Interviewer: The target is the transcriptional regulator MntR from Hyphomicrobiales: MSDGTDNQADRFSKARSERASALLEDYTELIADLTEEHGEARLVDIARAMGIAHPTAAKAVSRLKREGLATSRPYRGVFLTEAGEAMAEKARIRHALVFDLLLAVGVPKEAAELDAEGIEHHVSDETLAAFEAFLKKG

The starting design is a minibinder: PTLQEEAYNGLLVLTDGKSDAQIDAMHALVDDLVAVAEGKSTMTEAELREKYSPYLSPETLDQIIEGFKRMVQ

Structure prediction before any mutation:
């Protein structure tokens, strides 16, 4: 019965891809936030915000560069490319929709902030569209 | 920002094309350079190049060491 095995493998592959994409999105969103707040995104600020060691942050930035999402310049920190900015913006919109839905159904603000962060990467595009349509009617 | 934090930020442009192990070695080299600059280590440049030559090319070693020296001036 390969049908069931194929379906399970597809779900695990999709979940792994979604987690990897979620991490890239978290980094692009963070870099965008740091740039807005400080004018630049420095490695130390990235590592501190993510709660990780500096070499780990450097490896993540290297990955973002390979994906075409970021660049760096000598002594200037990390800069998002156009693609990186688009990813960060998409992540911000998704976060806002999930957060606003949680508020709309009565979740207190502090809990909604935590829960949105935990949920947002696991919500399908179809679900987000439904959330958005619901919020526009309300 | 600390000298260490500035030095790590200076490594970002050098990580292109580097393996994870090479990035680890680059940061370890910065740690040693900071320790020397702070008087906590007596390692010479020659000793540092020897220590990291199994992991980093001579070009990369030059870029990091000479870049660090310019930063601390």
């Amino acid at each position: 019965m390969s049908d069931g095995t194929d379906n399970q493998a597809d779900r695990f592959s999709k979940a792994r891809s979604e987690r990897a994409s979620a991490l890239l999105e978290d980094y692009t969103e963070l870099i965008a936030d740091l740039t807005e707040e400080h004018g630049e995104a420095r490695l130390v600020d990235i590592a501190r915000a993510m709660g990780i060691a500096h070499p780990t942050a450097a490896k993540a930035v290297s990955r973002l560069k390979r994906e075409g999402l970021a660049t760096s310049r000598p002594y200037r920190g990390v800069f998002l490319t156009e693609a990186g900015e688009a990813m960060a913006e998409k992540a911000r919109i998704r976060h806002a929709l999930v957060f606003d839905l949680l508020l709309a159904v009565g979740v207190p603000k502090e809990a909604a902030e935590l829960d949105a962060e935990g949920i947002e990467h696991h919500v399908s595009d179809e679900t987000l569209a439904a959330f958005e349509a619901f919020l526009k009617k309300g | 920002p600390t000298l260490q934090e500035e030095a790590y930020n200076g490594l970002l442009v050098l990580t292109d094309g580097k393996s994870d192990a090479q990035i680890d070695a680059m940061h370890a080299l910065v740690d040693d350079l900071v320790a020397v600059a702070e008087g906590k280590s007596t390692m010479t440049e020659a000793e540092l190049r020897e220590k990291y030559s199994p992991y980093l090319s001579p070009e990369t070693l030059d870029q990091i060491i000479e870049g660090f020296k310019r930063m601390v001036q």

Designer: Every structure and every change in binding here is computed, not measured.

Interviewer: In the binder's first helix, Asn9 lies against the target's Arg42 and hydrogen-bonds to the backbone of its Leu43. Does N9I make this a better binder?

Designer: No, it is predicted to be far worse, with no reliable bound arrangement. Isoleucine's side chain cannot form hydrogen bonds, so it probably removes an anchor to the target's backbone.

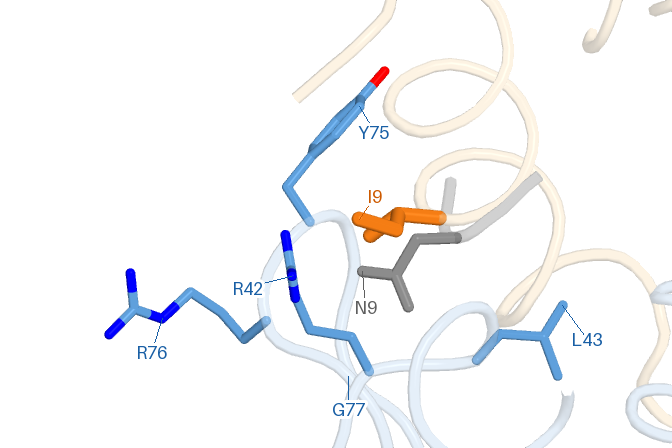
N9I near the target's Arg42, Leu43 and Gly77, with the old side chain gray, the new one orange and target residues blue. Throughout, dashed lines are the polar contacts of just the one model drawn; the text counts only contacts that most of the models share.

Interviewer: In the same helix, Glu6 grazes the target's Arg42, while Leu12 nestles against its Leu43, Val61 and Gly77. Would the E6D, L12V variant be a stronger or weaker candidate?

Designer: Weaker, the prediction suggests. Asp6 gains a salt bridge to Arg42, but Val12 keeps only its backbone hydrogen bond to the target's Lys65. Valine may be too short to fill the site, though the two effects can't be separated.

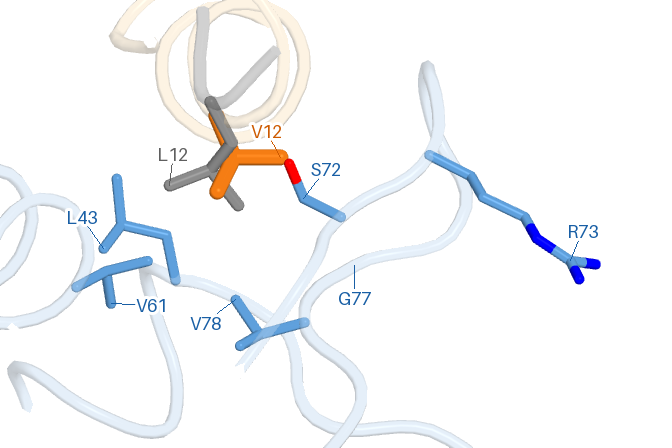
L12V among the target's Leu43, Val61 and Gly77.

Interviewer: The binder's Glu5 touches the target's Val44 and forms a salt bridge with its Arg48. True or false: E5M with E6Q, at the position grazing Arg42, weakens binding.

Designer: True, as modelled. Met5 keeps Val44 but loses the salt bridge, and Gln6 has no lasting contact. The binder's Leu12 gains neighbors, but its Asn9 lets go of Arg42 and Leu43, and its His27 leaves the target's His54. That wider loosening may matter more than the lost charges themselves.

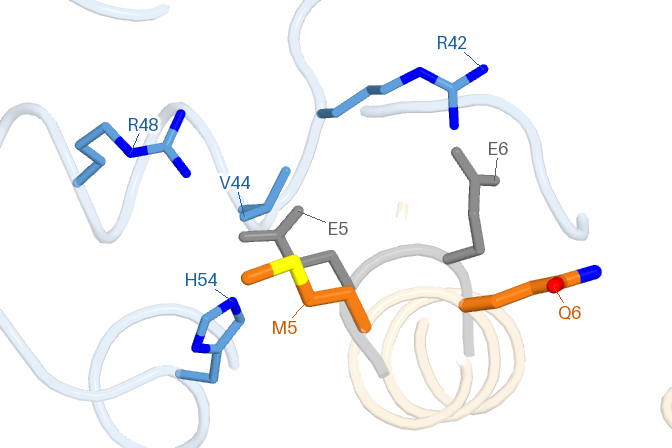
E5M and E6Q near the target's Arg42, Val44 and Arg48.

Interviewer: Does E6K with L12M, again changing the binder's light touch on Arg42 and its fit against Leu43, Val61 and Gly77, weaken or strengthen binding?

Designer: It weakens predicted binding. Lys6 finds no stable partner, Met12 loses Val61 and Gly77, and Asn9's contacts disappear again. A positive charge near Arg42 could be unwelcome, or methionine could fit poorly.

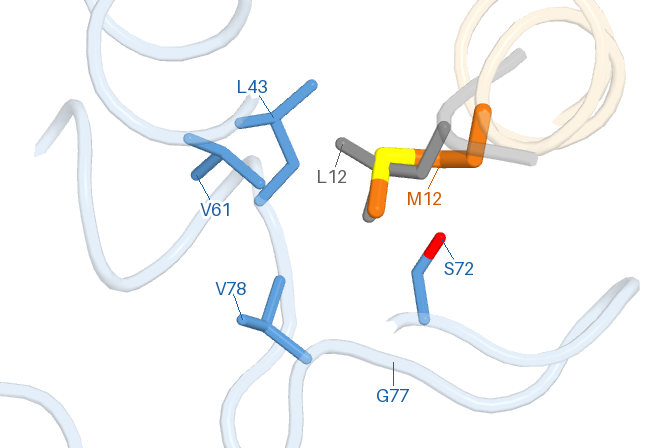
L12M beside the target's Leu43, Val61 and Gly77.

Interviewer: Asp16, in the binder's loop, makes a salt bridge with the target's Lys65. Would D16M likely compromise the hold?

Designer: Yes, the modelled hold weakens. Met16 still rests against Lys65, but nonpolar contact apparently cannot replace the charge pairing. The starting design remains the baseline.

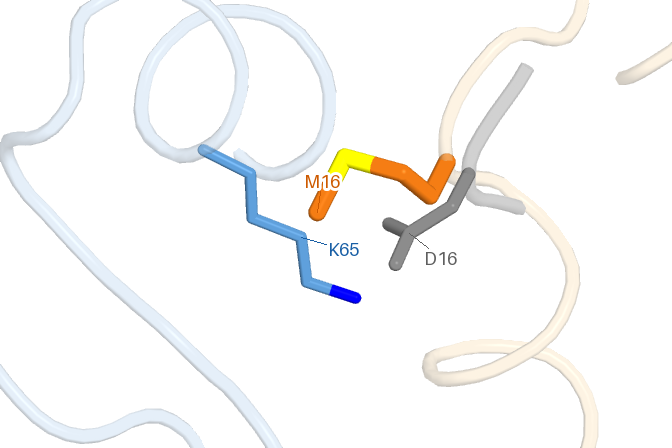
D16M beside the target's Lys65.

Interviewer: In the binder's second helix, His27 touches the target's His54 and Pro55. What's the verdict on H27F?

Designer: Favorable: stronger predicted binding. Phe27 keeps both contacts and reaches the target's Leu43 and Ala58, while the binder's Leu12 gains Ala58 and Ser72. The larger, nonpolar ring probably suits this mostly hydrophobic patch. H27F joins the baseline.

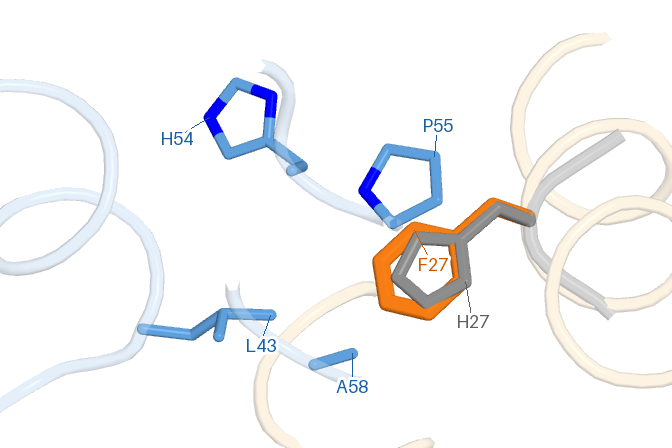
H27F among the target's Leu43, His54, Pro55 and Ala58.

Interviewer: With Phe27 spanning that patch, does F27L improve the binder?

Designer: No, it is expected to bind less well. Leu27 falls short of Leu43, and Leu12 loses its added contacts, despite new ones from the binder's Tyr8 and Thr15. Hydrophobicity alone seems insufficient without the ring's reach, so Phe27 stays.

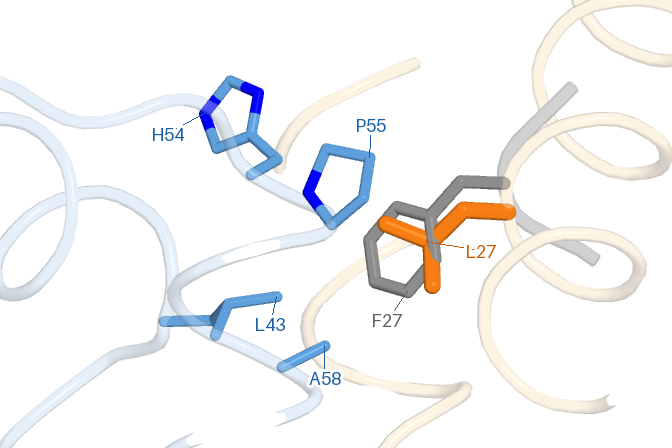
F27L among the target's Leu43, His54, Pro55 and Ala58.

Interviewer: Take the binder's Glu5 again, against Val44 and paired with Arg48. Would the E5L variant be a stronger or weaker candidate?

Designer: Neither; it looks equivalent in the prediction. Leu5 gives up the salt bridge but touches both Val44 and the target's His54, perhaps an even trade. That bridge appears dispensable, though the baseline keeps Glu5.

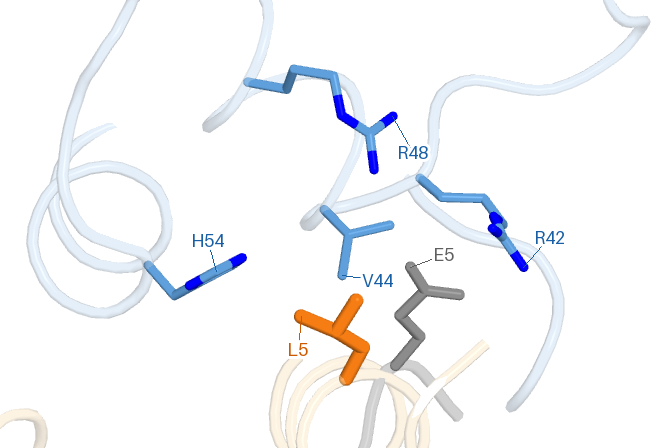
E5L near the target's Val44, Arg48 and His54.

Interviewer: The binder's Glu6 brushes the target's Arg42 and Tyr75, and Asp16 pairs with Lys65. True or false: E6L with D16Y weakens binding.

Designer: True, and the predicted loss is large. Leu6 only skims Tyr75, while Tyr16 hardly reaches the target's Lys65 and Arg66. Losing the salt bridge fits the D16M result, but E6L may share the blame.

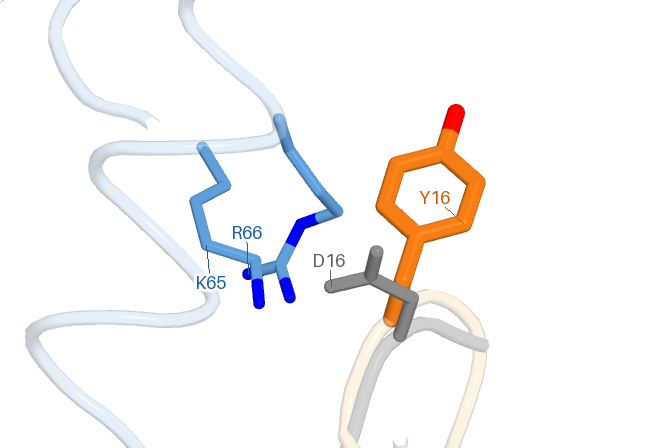
D16Y near the target's Lys65 and Arg66.

Interviewer: Gly10, in the binder's first helix, scarcely meets the target's Tyr75. Does G10Q weaken or strengthen binding?

Designer: Neither; computed binding holds steady. Gln10 settles against Tyr75, and the binder's Glu6 gains a salt bridge to Arg42. The contacts don't explain why this brings no benefit. Gly10 stays.

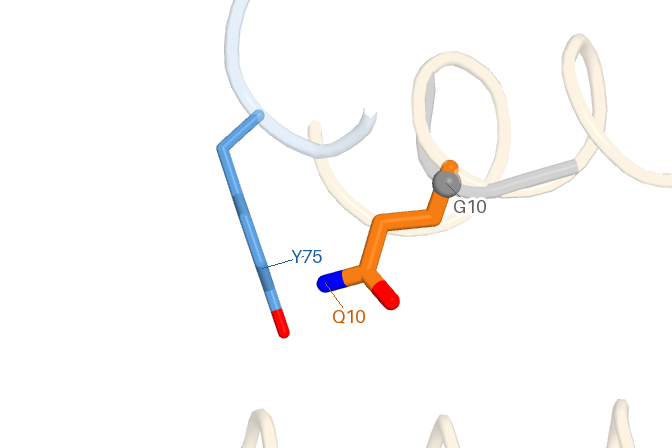
G10Q beside the target's Tyr75.

Interviewer: The binder's Leu12 now touches the target's Leu43, Ala58, Val61 and Ser72, and Ile23 in its second helix touches the target's Pro55 and Lys59. Would L12E with I23L likely compromise the hold?

Designer: Unlikely; the hold is predicted to tighten. Glu12 forms a salt bridge with Arg42 and a hydrogen bond to Leu43's backbone, while its own backbone bonds to Lys65 and Ser72. The binder's Tyr8 and Asn9 gain contact with Val44, and Leu23 retains only Lys59. A site that looked hydrophobic seems to offer polar partners that a carboxylate can use, though I23L may contribute too. Both mutations enter the baseline.

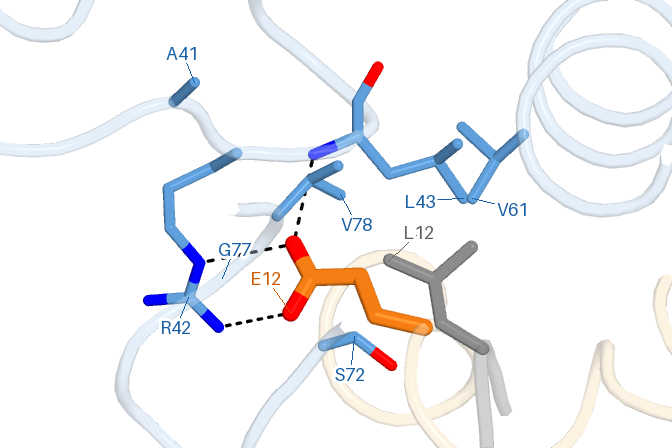
L12E among the target's Arg42, Leu43, Ser72 and Gly77.

Interviewer: That leaves the binder's Leu23 resting against Lys59. What's the verdict on L23Y?

Designer: Unfavorable: weaker predicted binding. Tyr23 adds Pro55, Ala58 and a hydrogen bond to the target's Ser62. However, Lys59's salt bridge switches from the binder's Asp24 to its Asp20, and Asp16 fits less closely against Lys65. The bulky ring may disturb its neighbors more than its own contacts repay.

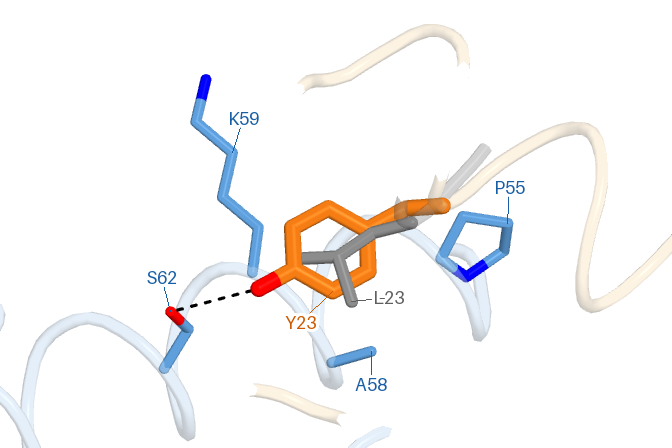
L23Y near the target's Pro55, Ala58, Lys59 and Ser62.

Interviewer: Tyr8, in the binder's first helix, lies against the target's Val44 and His54. Does Y8R make a better binder?

Designer: No, a much worse one in the model. Arg8 hydrogen-bonds to His54 but loses Val44, and Asp16 again loosens against Lys65. A flexible, positive side chain is probably a poor substitute for a ring on this arginine- and lysine-rich face.

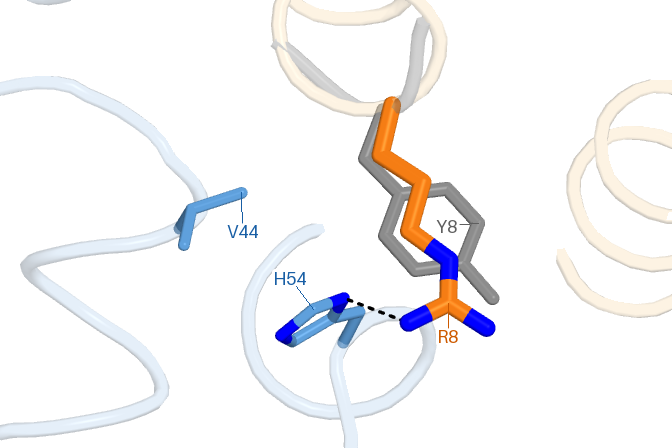
Y8R beside the target's Val44 and His54.

Interviewer: The binder's Thr15, late in the first helix, touches Ala58 and hydrogen-bonds to Lys65 and, through backbone, Ser62. Its Asp24 pairs with Lys59. Would the T15R, D24N variant be stronger or weaker?

Designer: Far weaker, it seems, as the prediction yields no convincing complex. Arginine could crowd the site and repel Lys65, while asparagine removes the charge facing Lys59. Either could be responsible.

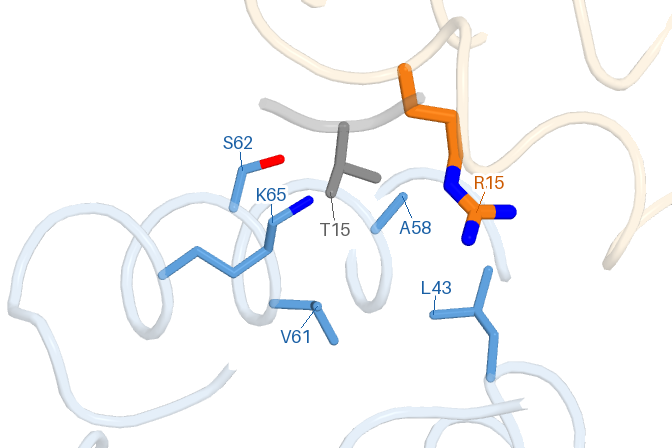
T15R near the target's Ala58, Ser62 and Lys65.

Interviewer: True or false: T15E, at that same site by Ala58, Ser62 and Lys65, together with D20P, where the binder's second helix touches Lys59, weakens binding.

Designer: True, sharply so in the prediction, and the binder's placement becomes uncertain. Glutamate should suit the nearby lysine, so Thr15's small size may be what counts. But proline could also distort the helix, and neither mutation is isolated.

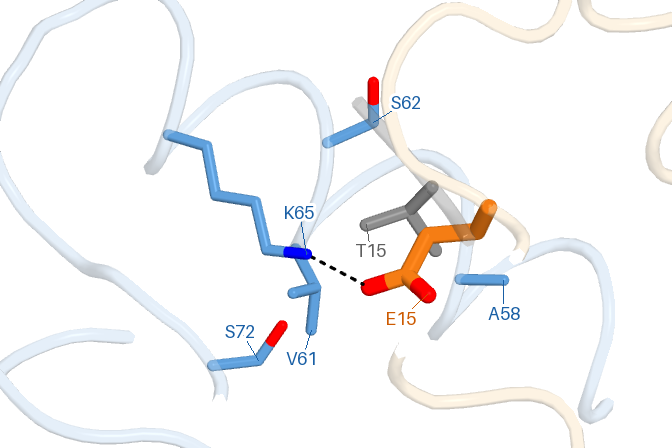
T15E near the target's Ala58, Ser62 and Lys65.

Interviewer: The binder's Asn9 hydrogen-bonds to the backbones of Leu43 and Val44, and its Glu12 engages Arg42 and Leu43's backbone. Does N9D with E12L weaken or strengthen binding?

Designer: It greatly weakens predicted binding. Asp9 takes over the Arg42 salt bridge and keeps the Leu43 bond, but loses Val44. Leu12 returns to nonpolar neighbors, and the binder's Thr15 loses Ser62. Despite some gains elsewhere, moving the charge seems not to replace the Asn9 and Glu12 network, though each mutation's share is unknown.

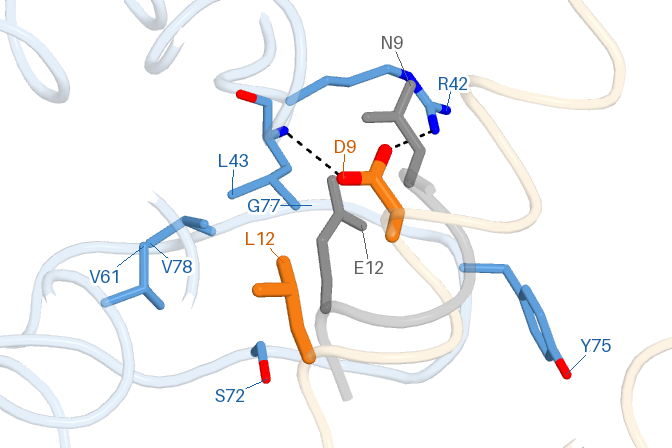
N9D and E12L near the target's Arg42, Leu43, Val61 and Gly77.

Interviewer: Which design comes out best overall?

Designer: The one carrying H27F, L12E and I23L, with a confidently modelled interface and far better predicted binding than the start: PTLQEEAYNGLEVLTDGKSDAQLDAMFALVDDLVAVAEGKSTMTEAELREKYSPYLSPETLDQIIEGFKRMVQ

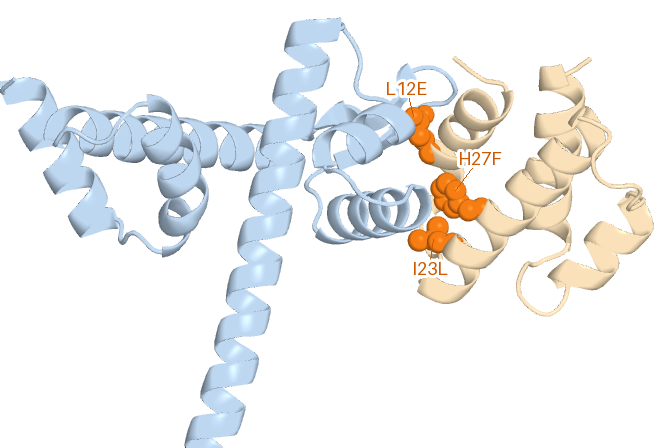
The final complex, with the target pale blue, the binder pale orange and side chains that differ from the start as orange spheres.

Interviewer: What does this target want from a binder?

Designer: The predictions favor a polar anchor beside an aromatic patch. The binder's Asn9 and Glu12 supply the anchor, engaging the target's Arg42 and the backbone around Leu43 and Val44, although Glu12's benefit is seen only alongside Leu23. The binder's Tyr8 and Phe27 supply the rings, covering Val44, Leu43, His54, Pro55 and Ala58.

They also favor an acid at binder position 16 for the target's Lys65, moderate bulk at 23 and, less certainly, a small polar residue at 15 and an acid at 24 for Lys59. Position 5 tolerates leucine, and 10 tolerates glutamine. They disfavor isoleucine at 9, leucine at 27, tyrosine at 23 and, probably, added positive charge on this basic face. Extra contacts do not reliably improve predicted binding, especially when existing ones are lost.